The target was a ParE-like toxin from a bacterial type II toxin-antitoxin system. Its binding site spanned strand and helix, with aromatic and aliphatic side chains flanked by charged ones.

Target sequence: MSYKDSYHPRVKSDLKKIDIGAAREIHDIHVEIILKNPYVPEELYGDLKGVRSYHFKKNKVDYRIAYSINDNEKVIYFLMIGKRENFYEILRRRLT

Starting nanobody sequence: EVQLVESGGGLVQAGGSLRLSCVASGIDIDNHAMAWYRQPPGNERDWVATIFLDITFYADSVKGRFTVSRDNAKNTLYLQMNSLEPEDTATYYCWDRRSDIWGQGTLVTVSS

Predicted structure:
Amino acid sequence: MSYKDSYHPRVKSDLKKIDIGAAREIHDIHVEIILKNPYVPEELYGDLKGVRSYHFKKNKVDYRIAYSINDNEKVIYFLMIGKRENFYEILRRRLT
Amino acid sequence: EVQLVESGGGLVQAGGSLRLSCVASGIDIDNHAMAWYRQPPGNERDWVATIFLDITFYADSVKGRFTVSRDNAKNTLYLQMNSLEPEDTATYYCWDRRSDIWGQGTLVTVSS
């Protein structure tokens, strides 16, 4: 049974800030990969334990997709999407 | 129960316009990834357009002619189709990724 996608309210603005081609790739490829195999991307450490980070490159830009898994409801909750720079600092602030 | 119901299909002459509607019930479609597909007679179902949160994408064959939009207050997805061509003749379906539900389809026939 595949997981359902769910999004933190701030992800709308995250997507508006990145290249349209990267946003399309996120929709067409990367979300689908995550929903199909959500435990493959590595779990983060410390105060971000329970959050996983998926990485990809497009046009020499490193992107991150942070999410958590609600396995009881079969829901992947997408927390943040953005470029590598300061990603985890910004994520920590979003989650506090 | 979750349902998607398409409407707005019909017969139109080439060069004309139609607006399709997809009314959702049983779910709130805000912040969903949703799409329009079409199935030409005797062919496979083809992707037409996607709305991903607030970002839209289009198949090359419809880019510049079709516009997808969403009215969250009416829980409705729209497809505005302009400059229609006979090759646009198909049954049009809306799809919601989160629920994995398809509508029943609405037939669009474009005559030359």

In the starting complex, the nanobody's CDR2 covered the target's Tyr7, Leu15, Ile20 and His27, CDR1 met its Lys12, and CDR3 reached its Lys4, Asp5 and Glu32. Numbering is sequential along each chain and follows no antibody scheme. Every structure, and every gain, loss or tie described here, was estimated by computation rather than measured. Each round mutated the incumbent, the best nanobody so far.

The first round made I55R in CDR2, where isoleucine rested on the target's Leu15 and Lys16. Predicted binding was essentially unchanged, and the incumbent stayed. Arginine hydrogen-bonded to the target backbone at Leu15 and Ile18, but the nanobody's Asp54 lost its salt bridge to Lys16, so gain and loss may have cancelled.

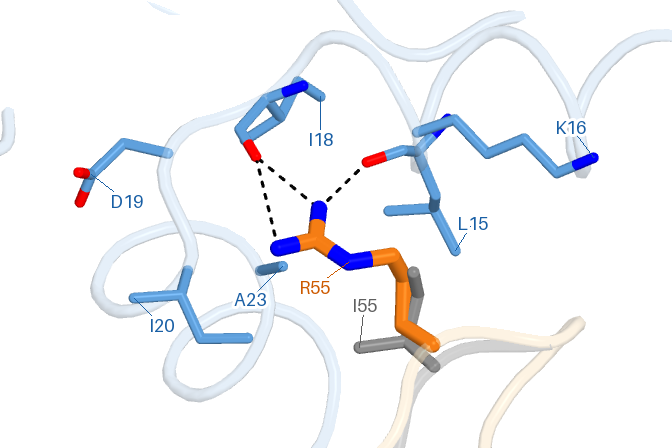
I55R near the target's Leu15, Lys16 and Ile18, with the old side chain gray, the new one orange and target residues blue. The close-ups each come from a single predicted structure, whose polar contacts are dashed; some don't hold up in repeat predictions, and the text doesn't count them.

Round two combined N31G in CDR1 with L53M and F57Y in CDR2. Asn31 had hydrogen-bonded to the target's Lys12, Leu53 had touched its Tyr7, Val11, Lys12 and Leu15, and Phe57 its Ile20, Ala23, Arg24 and His27. The variant was far inferior by the score. Glycine lost the hydrogen bond, methionine lost Val11, and tyrosine left Ile20 and Ala23 for polar contacts with His27 and Asp28. No single mutation could be blamed.

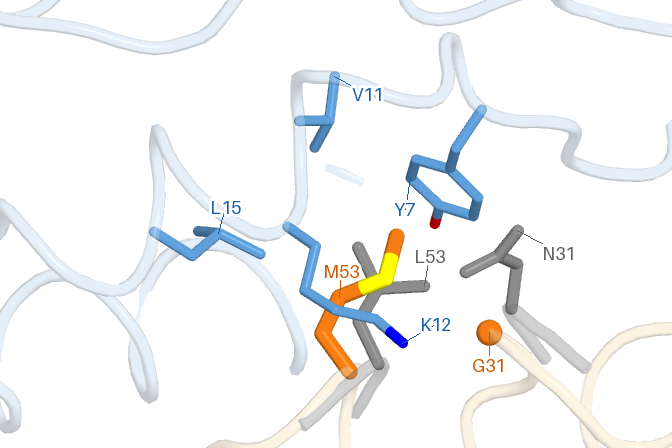
L53M and N31G with the target's Tyr7, Val11, Lys12 and Leu15.

Next came A33S, at a CDR1 alanine that only grazed the target's Asp5 and His27. It was predicted to strengthen binding and became the incumbent. Serine hydrogen-bonded to His27, probably because its hydroxyl could reach the imidazole while adding little bulk.

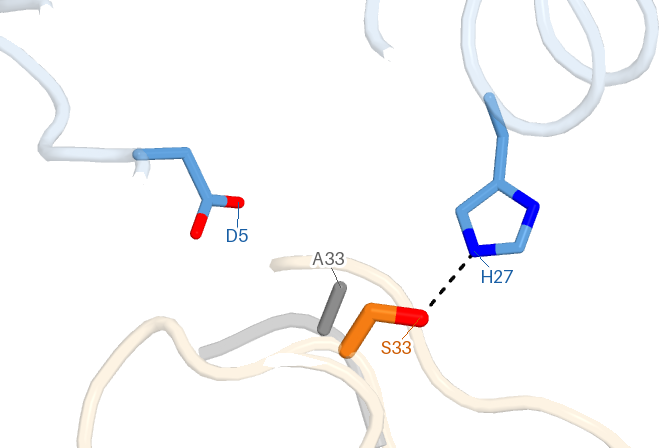
A33S beside the target's Asp5 and His27.

F52L replaced a CDR2 ring lying against the target's Tyr7, Leu15 and His27. Predicted binding was much weaker. Leucine kept all three partners, although the nanobody's Leu53 lost Leu15 and its Asp30 lost a salt bridge to Lys12. A smaller, branched side chain presumably filled this aromatic-lined space less well.

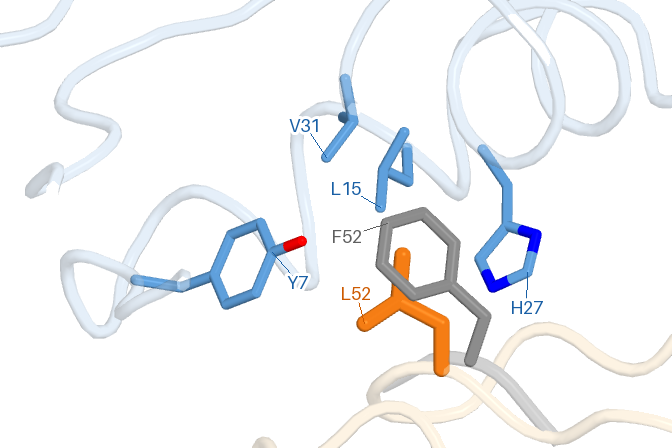
F52L among the target's Tyr7, Leu15, His27 and Val31.

F57L made the same exchange at the ring covering the target's Ile20, Ala23, Arg24 and His27. The mutation was predicted to weaken binding greatly. Leucine held only Ile20 and Arg24, suggesting that the patch needed a broader face.

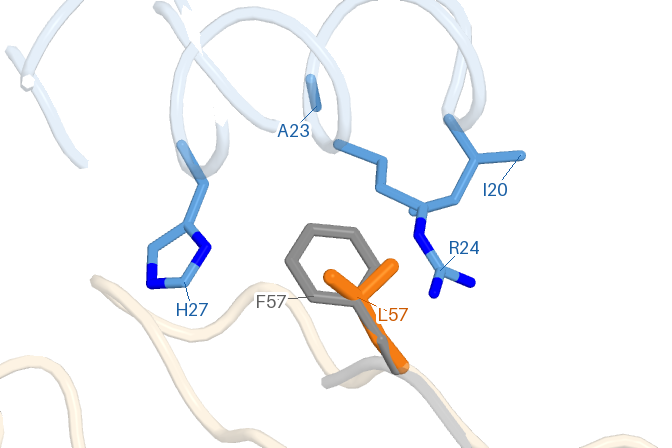
F57L against the target's Ile20, Ala23, Arg24 and His27.

Round six made D30I, D54E and R98K, one in each CDR. Asp30 had paired with the target's Lys12, Asp54 with Lys12 and Lys16, and Arg98 with Asp5. By the score, the combination was inferior. Glutamate preserved both salt bridges, whereas isoleucine found no stable partner, and lysine kept a backbone hydrogen bond to Asp5 but not the salt bridge. Either lost charge pair could have contributed.

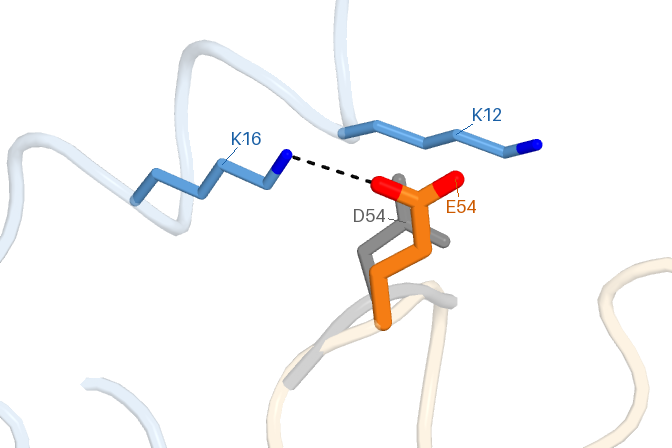
D54E with the target's Lys12 and Lys16.

L53A shortened the leucine that touched the target's Tyr7, Val11, Lys12 and Leu15. Predicted binding was weaker. Alanine reached only Lys12, and the cost was most likely the lost hydrophobic packing.

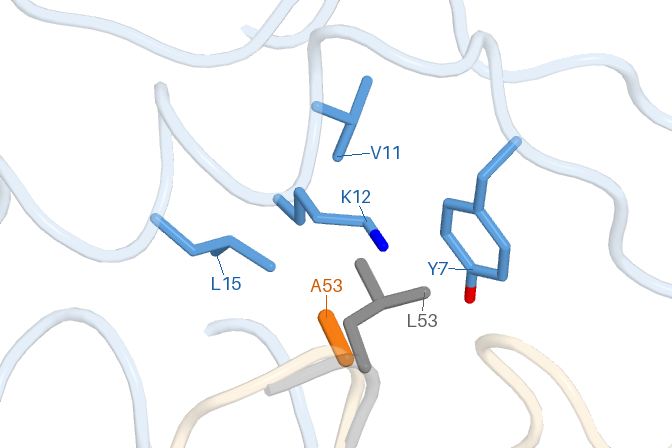
L53A facing the target's Tyr7, Val11, Lys12 and Leu15.

S33L changed the serine hydrogen-bonded to the target's His27. The result was far inferior by the score. The complex could not be modelled with confidence, so no new contacts could be assigned, though leucine may simply have been too large.

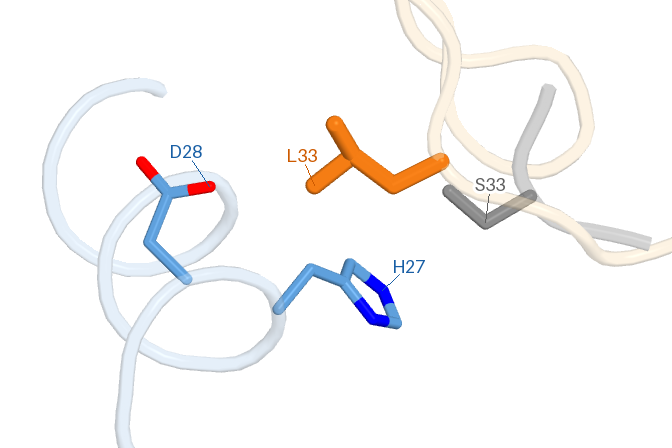
S33L near the target's His27 and Asp28.

S33I put a beta-branched residue in place of the same serine. Predicted binding was much weaker than the incumbent's. Isoleucine touched the target's Tyr7 but offered no hydrogen bond, and the nanobody's Arg97 and Arg98 lost contact with His27 and Lys4, respectively. Bulk here apparently disturbed CDR3.

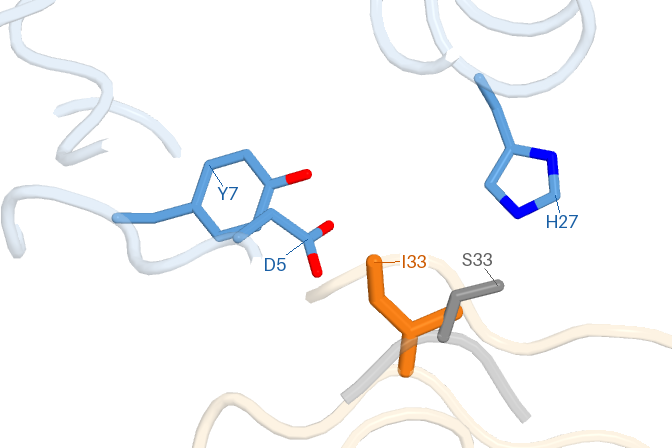
S33I with the target's Asp5, Tyr7 and His27.

N31D altered an asparagine that by then only brushed the target's Tyr7 and Lys12. The variant was superior by the score and was carried forward. Aspartate settled against Tyr7. Its charge may have suited the nearby Lys12, but no salt bridge appeared, and the contacts explained the gain only in part.

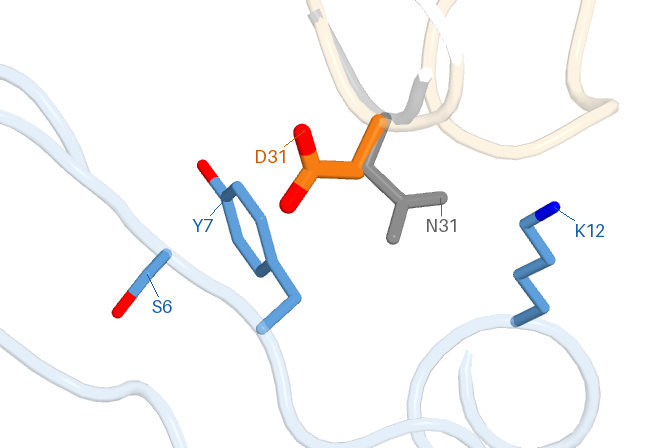
N31D beside the target's Ser6, Tyr7 and Lys12.

S33D introduced an acid at the serine bonded to the target's His27. This was predicted to weaken binding sharply. Aspartate kept the hydrogen bond but lay close to the target's Asp5, and the nanobody's Arg97 lost its hold on His27. Charge repulsion, perhaps with crowding, was the likely cause.

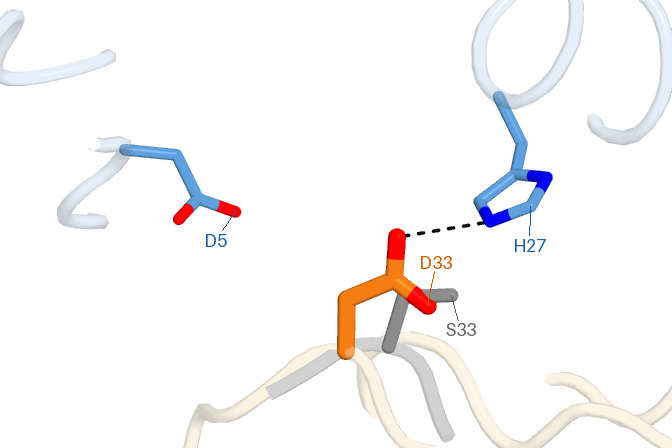
S33D with the target's Asp5 and His27.

Round twelve joined F52W and I55L with S99D in CDR3. Phe52 had touched the target's Tyr7, Leu15 and His27, Ile55 its Leu15 and Lys16, and Ser99 nothing consistently. Predicted binding was stronger, and all three mutations entered the incumbent. Tryptophan kept the old partners, added Ile26 and hydrogen-bonded to Tyr7. Leucine lay on Leu15 and Ile20, and aspartate formed a salt bridge with Lys4. Each was a plausible benefit, but none was tested alone.

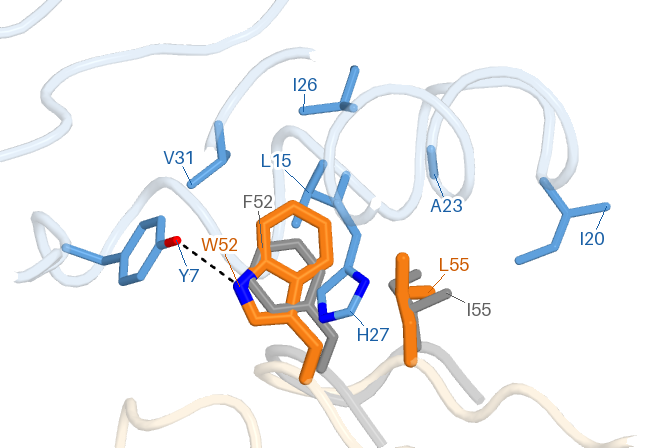
F52W and I55L with the target's Tyr7, Leu15, Ile20, Ile26 and His27.

T50V, L53R and F57Y followed, all in CDR2. Thr50 had scarcely met the target's His27, Leu53 had covered its Tyr7, Lys12 and Leu15, and Phe57 its Ile20, Arg24 and His27. The set proved far inferior by the score. No reliable binding geometry emerged, which left the cause open, although arginine would be expected to sit poorly between a lysine and a leucine.

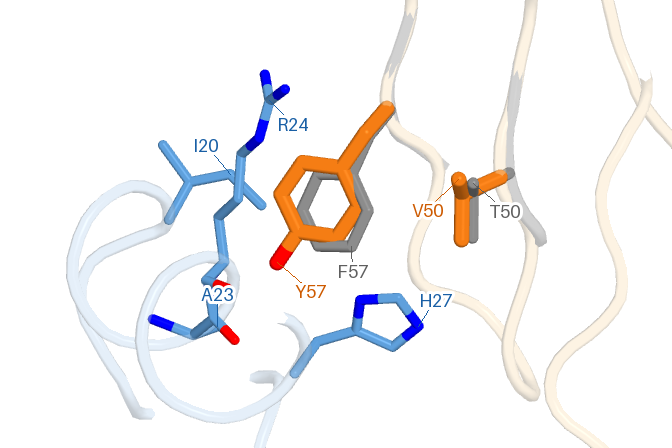
F57Y and T50V, laid onto the earlier design's pose, with the target's Ile20, Ala23, Arg24 and His27.

D30K reversed a CDR1 charge that now made only marginal contact with the target's Lys12. The variant was about level by the score and was not adopted. Lysine had no lasting partner, while the nanobody's Asp31 left Tyr7 to pair with Lys12, possibly a compensating shift.

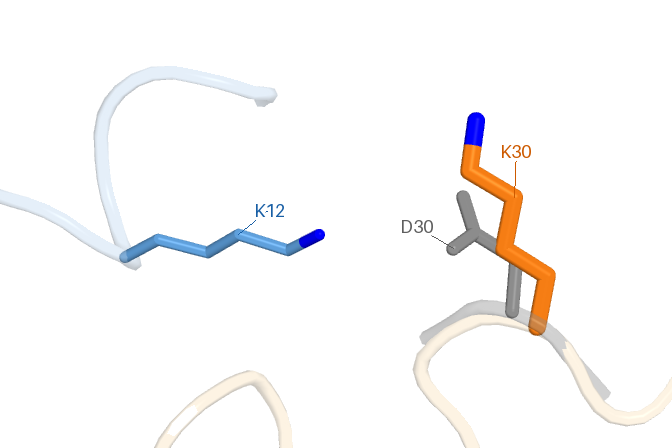
D30K near the target's Lys12.

Round fifteen made D54Y, F57L and R98N. Asp54 had formed a salt bridge with the target's Lys16, Phe57 had covered its Ile20, Arg24 and His27, and Arg98 had touched its Lys4 and the Asp5 backbone. Together they were predicted to weaken binding greatly. Tyrosine lost the salt bridge, leucine retained only Arg24, and asparagine bonded to Asp5 but left Lys4. Since F57L had been costly alone, the other two could not be judged.

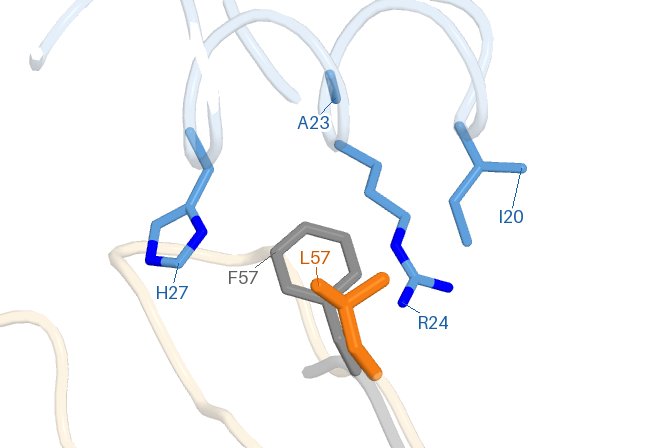
F57L with the target's Ile20, Ala23, Arg24 and His27.

F57Q substituted an amide for the ring on the target's Ile20, Arg24 and His27. Predicted binding was weaker. Glutamine touched only Arg24, and the nanobody's framework Trp47 lost that same residue. A flexible polar chain seemed a poor replacement for a flat nonpolar surface.

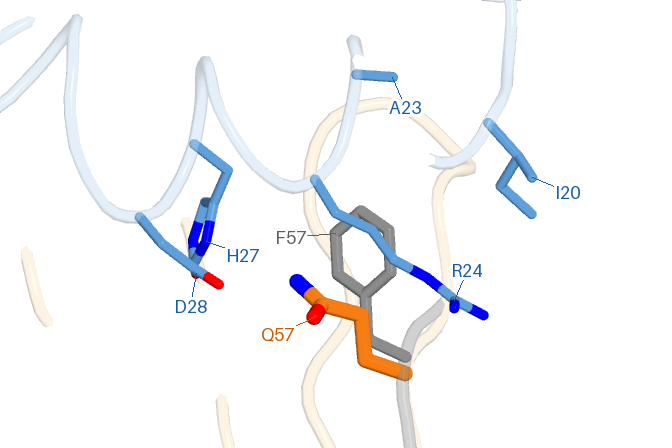
F57Q near the target's Ile20, Arg24, His27 and Asp28.

F57Y, now on its own, added a hydroxyl to that ring on the target's Ile20, Arg24 and His27. It was inferior by the score. Tyrosine hydrogen-bonded to His27 and Asp28 but left Ile20, while the nanobody's Trp47 lost Arg24 and its Leu55 lost Leu15. The new bonds apparently did not repay the displaced packing.

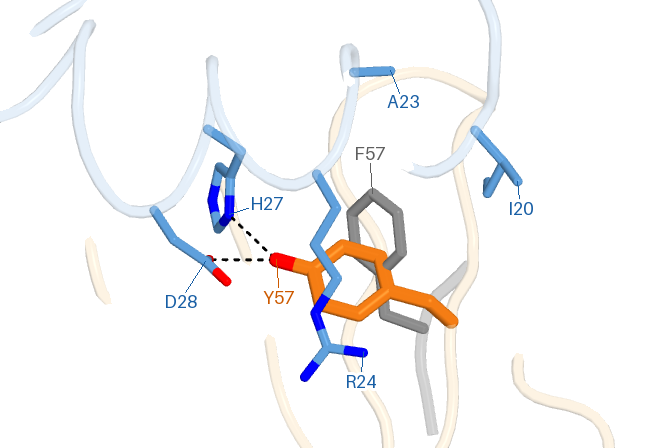
F57Y near the target's Ile20, Arg24, His27 and Asp28.

The best design was therefore the incumbent from round twelve, carrying N31D, A33S, F52W, I55L and S99D. Its interface was modelled with confidence, and its predicted binding was far stronger than that of the starting nanobody.

Final sequence: EVQLVESGGGLVQAGGSLRLSCVASGIDIDDHSMAWYRQPPGNERDWVATIWLDLTFYADSVKGRFTVSRDNAKNTLYLQMNSLEPEDTATYYCWDRRDDIWGQGTLVTVSS

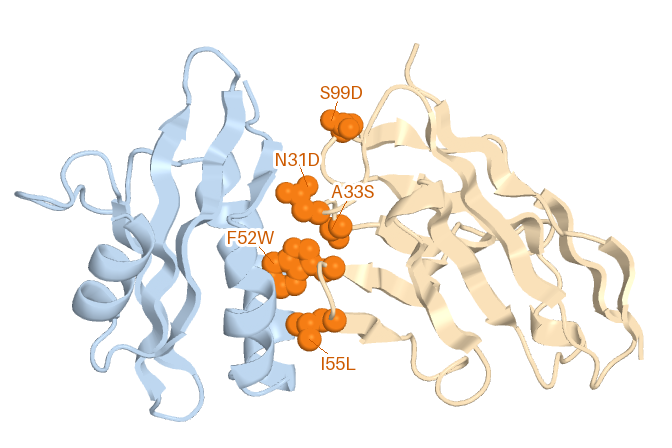
The whole final complex, with the target pale blue, the nanobody pale orange and the side chains that differ from the start as orange spheres.

The predictions favored a hydrophobic CDR2 core: an aromatic residue at 52 against the target's Tyr7, Leu15 and His27, leucine at 53 over Tyr7 and Leu15, and phenylalanine at 57 across Ile20, Arg24 and His27. Position 55 was more tolerant. In CDR1, they favored a small, neutral hydrogen-bonding residue at 33 for the target's His27 and aspartate at 31 beside its Tyr7, while the charge at 30 mattered little. Around this core, the best design matched the target's Lys16 and Lys4 with Asp54 and Asp99, its Asp5 and Glu32 with Arg97, and its Asp5 backbone with Arg98, although none of these pairings was tested in isolation. The changes to avoid were smaller side chains at 52 or 53, bulk or negative charge at 33, and replacement of Phe57, even by a tyrosine that gained hydrogen bonds.